# Fitting a nanobody to a DUF739 family protein

The surface this nanobody covers is part helix and part loop, with aromatic and aliphatic side chains near a tail rich in positive charge. It belongs to a DUF739 family protein from Dialister invisus. All structures and binding outcomes here are computed predictions, not assay results.

Target sequence: MVNLKKLNQSIIQSGVKKEYIAKELGITSQALYNKLKGKVEFKVSEVYNISKILRLTQEDITSIFFTQNVEFKSTKKVR

Starting nanobody: EVQLVESGGGLVQAGGSLRLSCAASGFTSSIHLSYWYRQAPGKEREWVAAILFFDLTVYADSVKGRFTISRDNSKNTVYLQMNSLKPEDTAVYYCNVIVDDDDDGNVQYWGQGTQVTVSS

A model of the two together, with the target as the first chain:
Amino acid sequence: MVNLKKLNQSIIQSGVKKEYIAKELGITSQALYNKLKGKVEFKVSEVYNISKILRLTQEDITSIFFTQNVEFKSTKKVR
Amino acid sequence: EVQLVESGGGLVQAGGSLRLSCAASGFTSSIHLSYWYRQAPGKEREWVAAILFFDLTVYADSVKGRFTISRDNSKNTVYLQMNSLKPEDTAVYYCNVIVDDDDDGNVQYWGQGTQVTVSS
Repeated sequence: MVNLKKLNQSIIQSGVKKEYIAKELGITSQALYNKLKGKVEFKVSEVYNISKILRLTQEDITSIFFTQNVEFKSTKKVR
Repeated sequence: EVQLVESGGGLVQAGGSLRLSCAASGFTSSIHLSYWYRQAPGKEREWVAAILFFDLTVYADSVKGRFTISRDNSKNTVYLQMNSLKPEDTAVYYCNVIVDDDDDGNVQYWGQGTQVTVSS
């Protein structure tokens, strides 16, 4: 599970508006809201882009989106 | 479809070096996470190294300073340079890539594995 508490705190601290984040991710504001509430998972590309937008540190990226063993927290289908 | 093929395994004496390659094809996105795992006989698969966003590299404590993960995007290939090999490094090494797909969200792929055997 993505650490949504830390992610929302990072958004607040950045001062970046959620509407701008949604635009840059190529999704609607409602879609971003659902992801920030944990109703829908973040895609790998969205994690990359939101990390860039928010200028997240290495520590922030790993603590928000990855486990202690750097497994990606979002749901992954195996093929 | 993404397909992953590991190579570079073999038999080597302790203290030696090997370079593993994971050649990838069929990516639908240029943004992906790449991992090396290993599994020794009778043990569970364990994480070894990762190359994440922005070429952030992370290593398991047991391999820090000896192993280096890297990526060559022009060849769609991830490498694991293994130096100062120990018999404890003997395992099948697996490449794992995570990427998002338009239809399925986040998807992970595994290679077939390549055997590394380090003799004492």

Residues are numbered sequentially along each chain, not by an antibody scheme. Each variant makes one replacement in the working design, the best binder so far, and is compared with it.

1. Q: What does V58K do in the binder's CDR2 loop? A: Predicted affinity is higher, and K58 joins the working design. Lysine rests against the target's V70, as valine did. Elsewhere, binder H32 takes over from I31 against target Y48 and also meets target V44. The contacts at position 58 do not explain the gain.

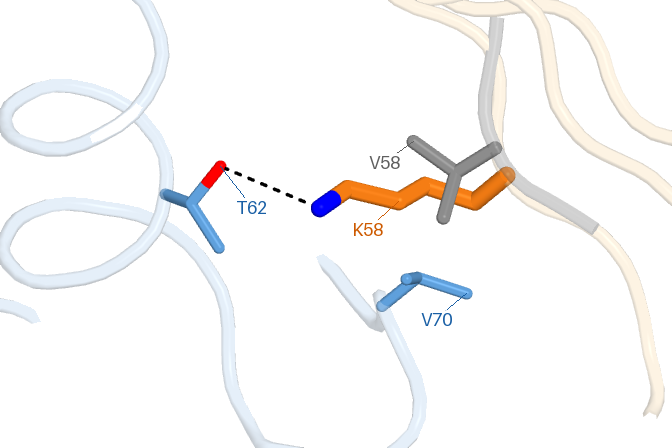
V58K beside target T62 and V70, with the old side chain gray, the new one orange and target residues blue. Each close-up shows one of several predicted models, with close polar atoms joined by dashes; the text counts only contacts that most of the models share.

2. Q: How does D100L in CDR3 fare? A: The variant is expected to be a much weaker binder, so D100 stays. Aspartate lies against target K43 and hydrogen-bonds to both the backbone and side chain of target S45. Leucine's side chain cannot make those bonds, which may be why the modelled binder has no reliable placement.

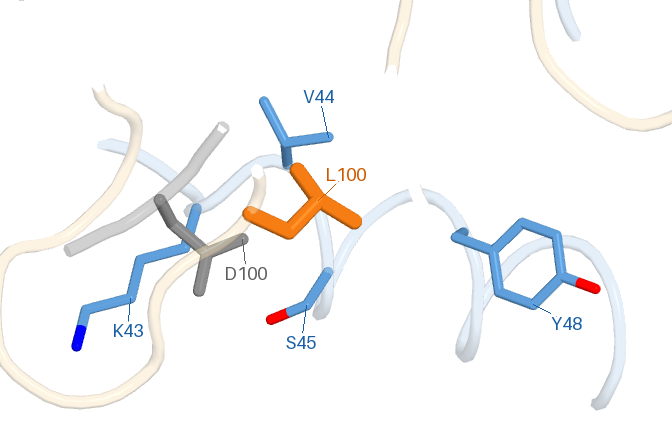
D100L, laid onto the earlier design's pose, with target K43, V44, S45 and Y48.

3. Q: What follows from H32Y in CDR1? A: Predicted affinity is about the same, and H32 remains. Histidine contacts the target's V44 and Y48, whereas tyrosine only grazes V44. The binder's neighbouring I31 picks up target S45 and Y48, perhaps making up the difference.

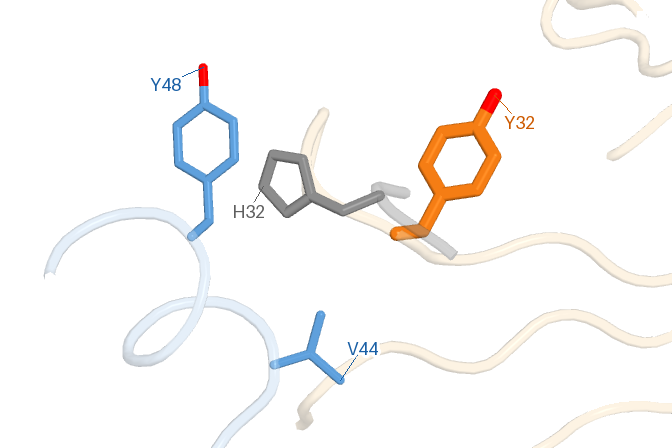
H32Y with target V44 and Y48.

4. Q: What about V107I in CDR3? A: The predicted effect is neutral, and the working design keeps valine. The larger isoleucine retains the contact with target K77 and also reaches target R79. Extra hydrocarbon beside these flexible, charged residues seems to add little.

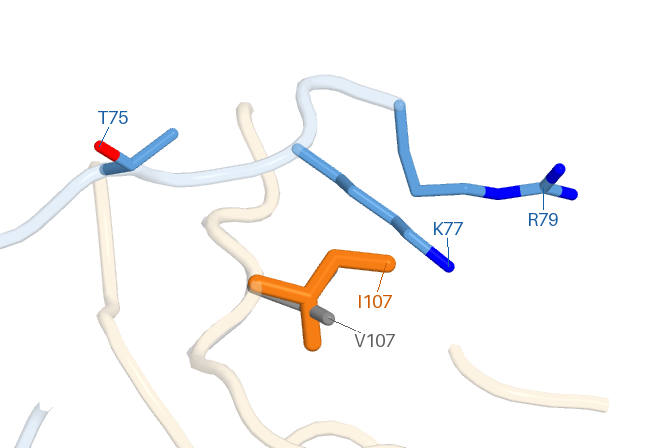
V107I alongside target T75, K77 and R79.

5. Q: What happens with L33W in CDR1? A: Predicted affinity is far lower, so leucine stays. It sits among the target's hydrophobic V44, F66 and F72. Tryptophan keeps these partners and adds target V47, but the binder's H32 and F53 both lose target V44. The bulky ring probably unsettles its neighbours.

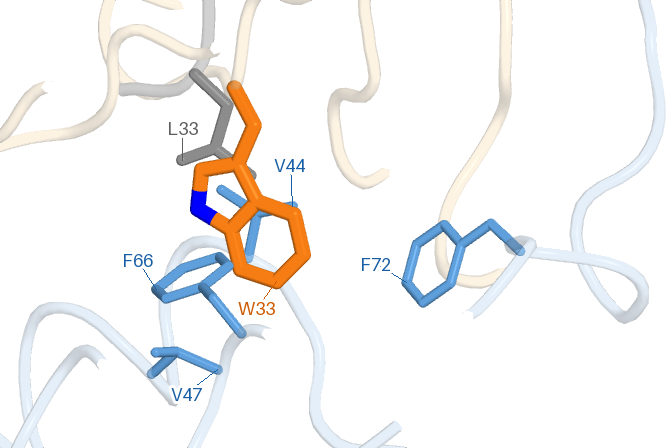
L33W among target V44, V47, F66 and F72.

6. Q: How does L56N in CDR2 compare? A: The predicted effect is positive, and N56 is carried forward with K58. Leucine simply leans on the target's Q58, while asparagine keeps that contact and adds a hydrogen bond. Pairing one amide with another plausibly suits this polar spot better than covering it with hydrocarbon.

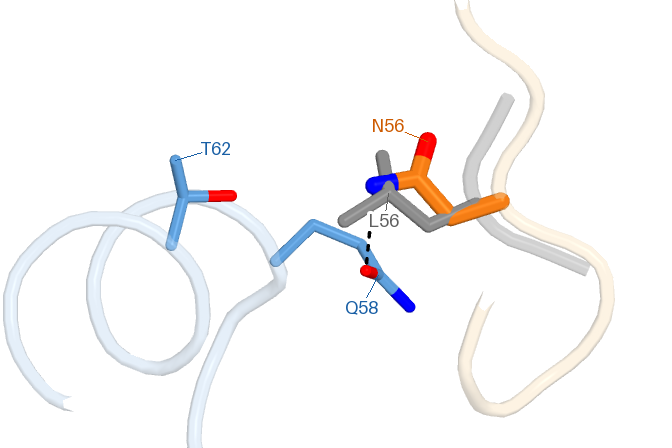
L56N with target Q58 and T62.

7. Q: What does F54R do in CDR2? A: A much weaker binder is expected, and the replacement is dropped. Phenylalanine nestles against the target's helical residues Y48, S51, K52 and I61. Arginine only brushes target Y48 and Q58. Losing the ring's close fit is the likely cost.

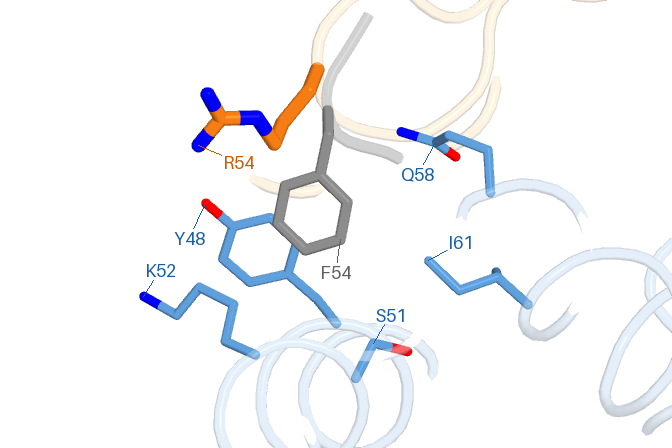
F54R near target Y48, S51, K52, Q58 and I61.

8. Q: And Y35K in CDR1? A: The predicted effect is strongly negative, so Y35 remains. Tyrosine lies against the target's V70 and hydrogen-bonds to its backbone. Lysine keeps such a bond and forms a salt bridge with target E71, but loses the packing. The new charge pair apparently cannot substitute for the ring.

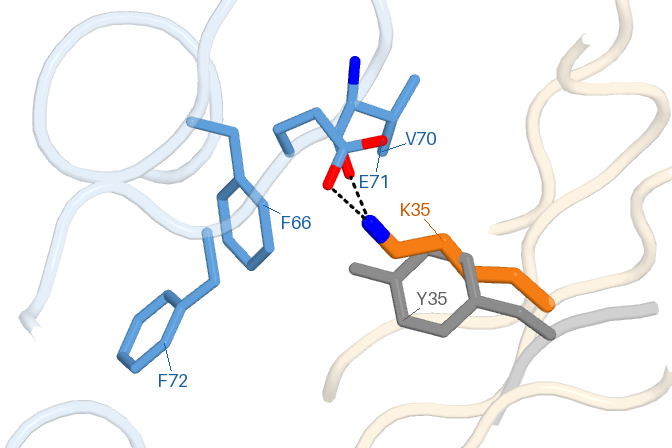
Y35K with target F66, V70, E71 and F72.

9. Q: What does H32Y do now that the binder carries N56? A: Predicted affinity is again essentially unchanged, and histidine stays. Its contacts with target V44 and Y48 dwindle to tyrosine's light touch on V44, while binder I31 meets target S45 and Y48. The loop seems able to present either neighbour to this helix.

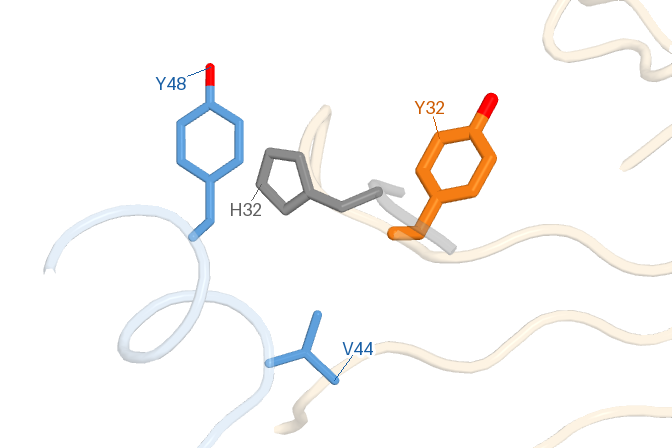
H32Y beside target V44 and Y48.

10. Q: How does Q108D in CDR3 turn out? A: The variant is expected to bind about equally well and is not adopted. Both residues contact target V78 and form backbone-to-backbone hydrogen bonds with target K77 and R79, and aspartate also touches target K76. Main-chain bonds need no particular side chain, which may explain the tolerance.

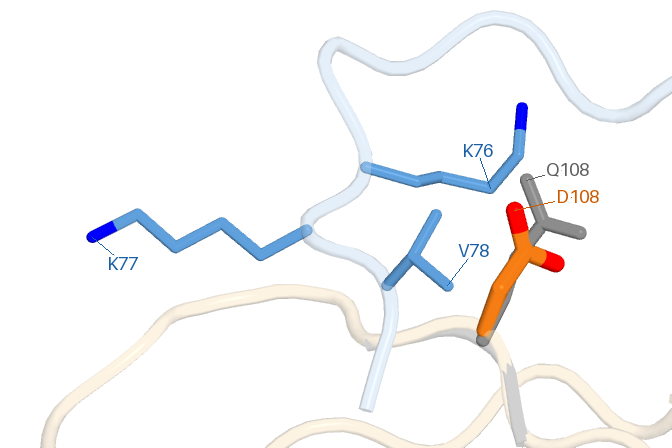
Q108D alongside target K76, K77 and V78.

11. Q: What comes of I98E in CDR3? A: There is little predicted effect, and I98 is retained. Isoleucine touches target K76, whereas glutamate lies against target F72 and T75 without forming a salt bridge. The binder's D104 and N106 lose their bonds to target K77, so gains and losses may cancel.

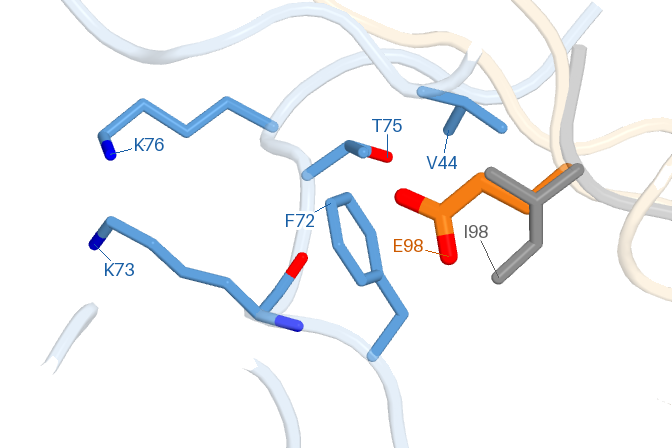
I98E with target V44, F72, K73, T75 and K76.

12. Q: How does F54H in CDR2 fare? A: Predicted affinity is much lower, and phenylalanine stays. Histidine still meets the target's Y48 and K52 but no longer its S51 or I61. A flat ring alone seems insufficient here, as histidine is smaller and more polar than phenylalanine.

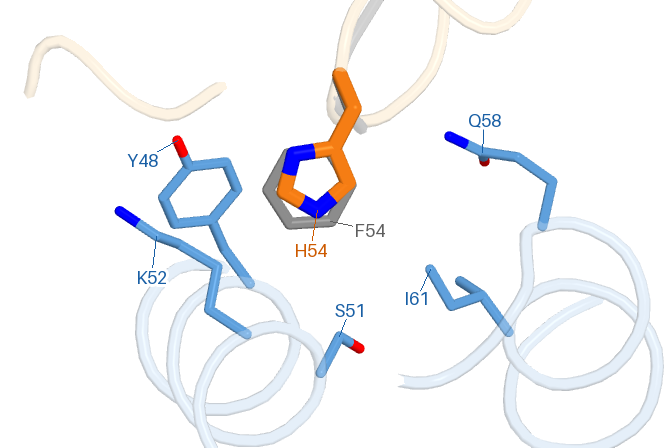
F54H near target Y48, S51, K52, Q58 and I61.

13. Q: What is the effect of N106L in CDR3? A: This variant is expected to be a far weaker binder and is set aside. Asparagine hydrogen-bonds to the target's backbone at F42 and V44, while its own main chain pairs with target K77. With leucine, the binder's position is uncertain. The residues are similar in size, so the missing amide is the likely cause.

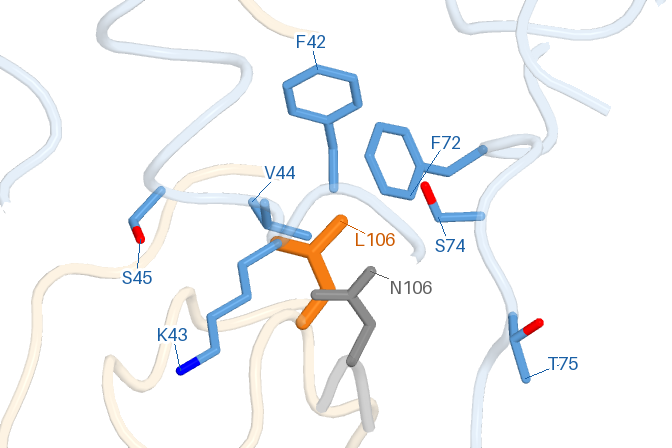
N106L, laid onto the earlier design's pose, with target residues including F42, K43, V44 and S74.

14. Q: What about Y35E in CDR1? A: Predicted affinity is far lower, leaving tyrosine in place. Like tyrosine, glutamate touches target V70 and is modelled as hydrogen-bonding to its backbone, so those contacts do not explain the drop. Trading an aromatic ring for a charge that prefers water may be costly, and binder W47 also loses target V70.

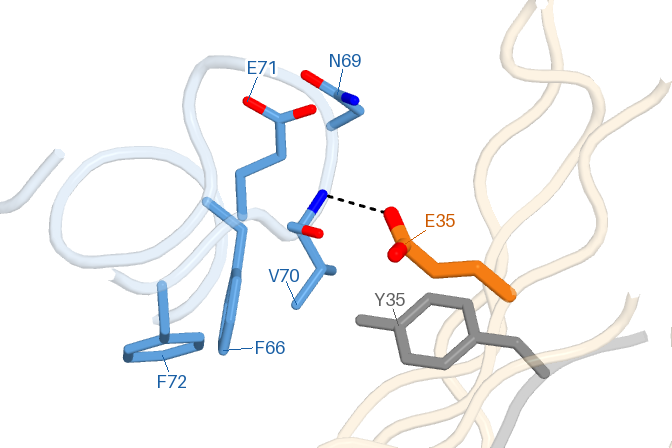
Y35E with target F66, N69, V70, E71 and F72.

15. Q: How does F54L in CDR2 compare? A: The predicted effect is negative, and F54 is kept. Leucine only skims the target's Y48, giving up phenylalanine's contacts with target S51, K52 and I61. It is hydrophobic, but apparently lacks the reach and broad face to cover this patch.

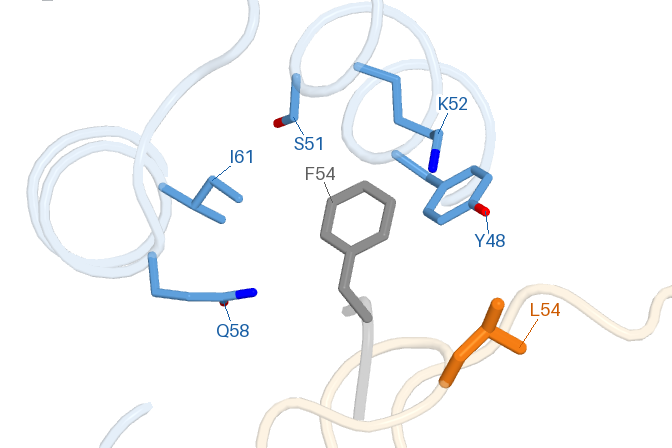
F54L near target Y48, S51, K52, Q58 and I61.

16. Q: What happens with Y35D in CDR1? A: A much weaker binder is predicted, so the working design stands. Tyrosine's hydrogen bond and packing at target V70 both vanish, and aspartate finds no lasting partner. It is probably too short, as well as being charged where a ring seems preferred.

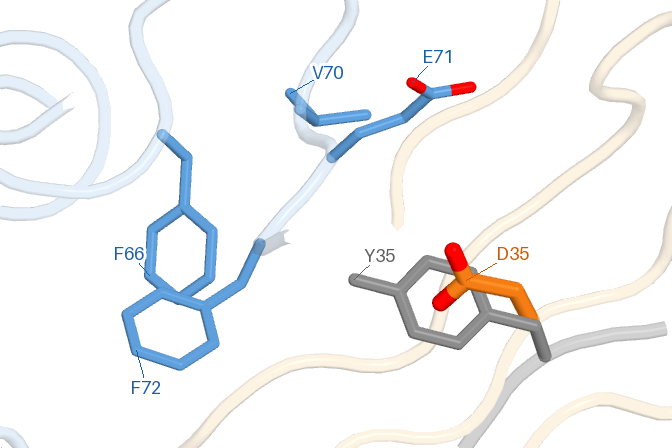
Y35D with target F66, V70, E71 and F72.

17. Q: What does V107A do in CDR3? A: It is expected to give a stronger binder, and A107 enters the working design. Valine rests against target K77 and R79, while alanine only grazes these and target K76. Binder D100 gains a hydrogen bond to target V44's backbone, and binder D103's backbone gains one to target K43, though binder D104 loses its salt bridges to the tail. The smaller side chain may let the loop settle differently.

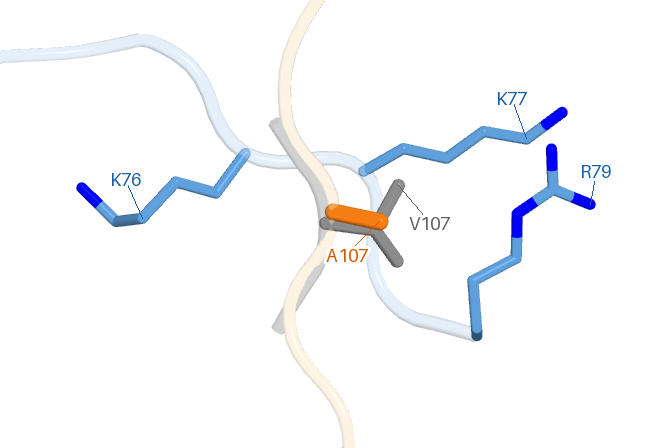
V107A alongside target K76, K77 and R79.

The best design overall combines V58K, L56N and V107A. Its predicted affinity is much higher than the starting nanobody's, and its interface is modelled with confidence.

Final nanobody: EVQLVESGGGLVQAGGSLRLSCAASGFTSSIHLSYWYRQAPGKEREWVAAILFFDNTKYADSVKGRFTISRDNSKNTVYLQMNSLKPEDTAVYYCNVIVDDDDDGNAQYWGQGTQVTVSS

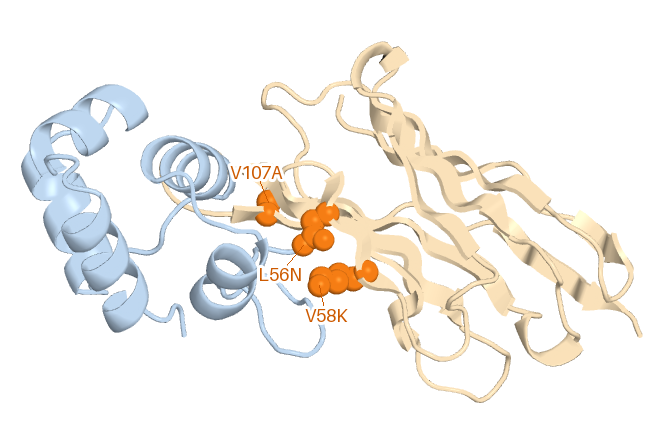
The final complex, with the target pale blue, the binder pale orange and the side chains changed by V58K, L56N and V107A as orange spheres.

For the target's hydrophobic surface, the predictions favor closely fitted side chains. Binder F54 spans target Y48, S51, K52 and I61, and outperforms arginine, histidine and leucine. Binder Y35 supplies a ring and a hydrogen bond at target V70. Binder L33 suits target V44, F66 and F72 better than tryptophan does. Binder F53 shares that patch, although no variant tests it.

At polar sites, the predictions favor hydrogen-bonding partners: binder D100 for target S45, binder N106 for the backbone of target F42 and V44, and binder N56 for target Q58. They also prefer lysine to valine at binder position 58 and a small alanine at 107. Binder positions 32, 98 and 108 tolerate the replacements tried, with 108 holding the target's tail largely through its backbone.

The predictions argue against extra bulk at binder position 33, charge at 35, giving up phenylalanine at 54, and swapping the polar groups at 100 or 106 for leucine.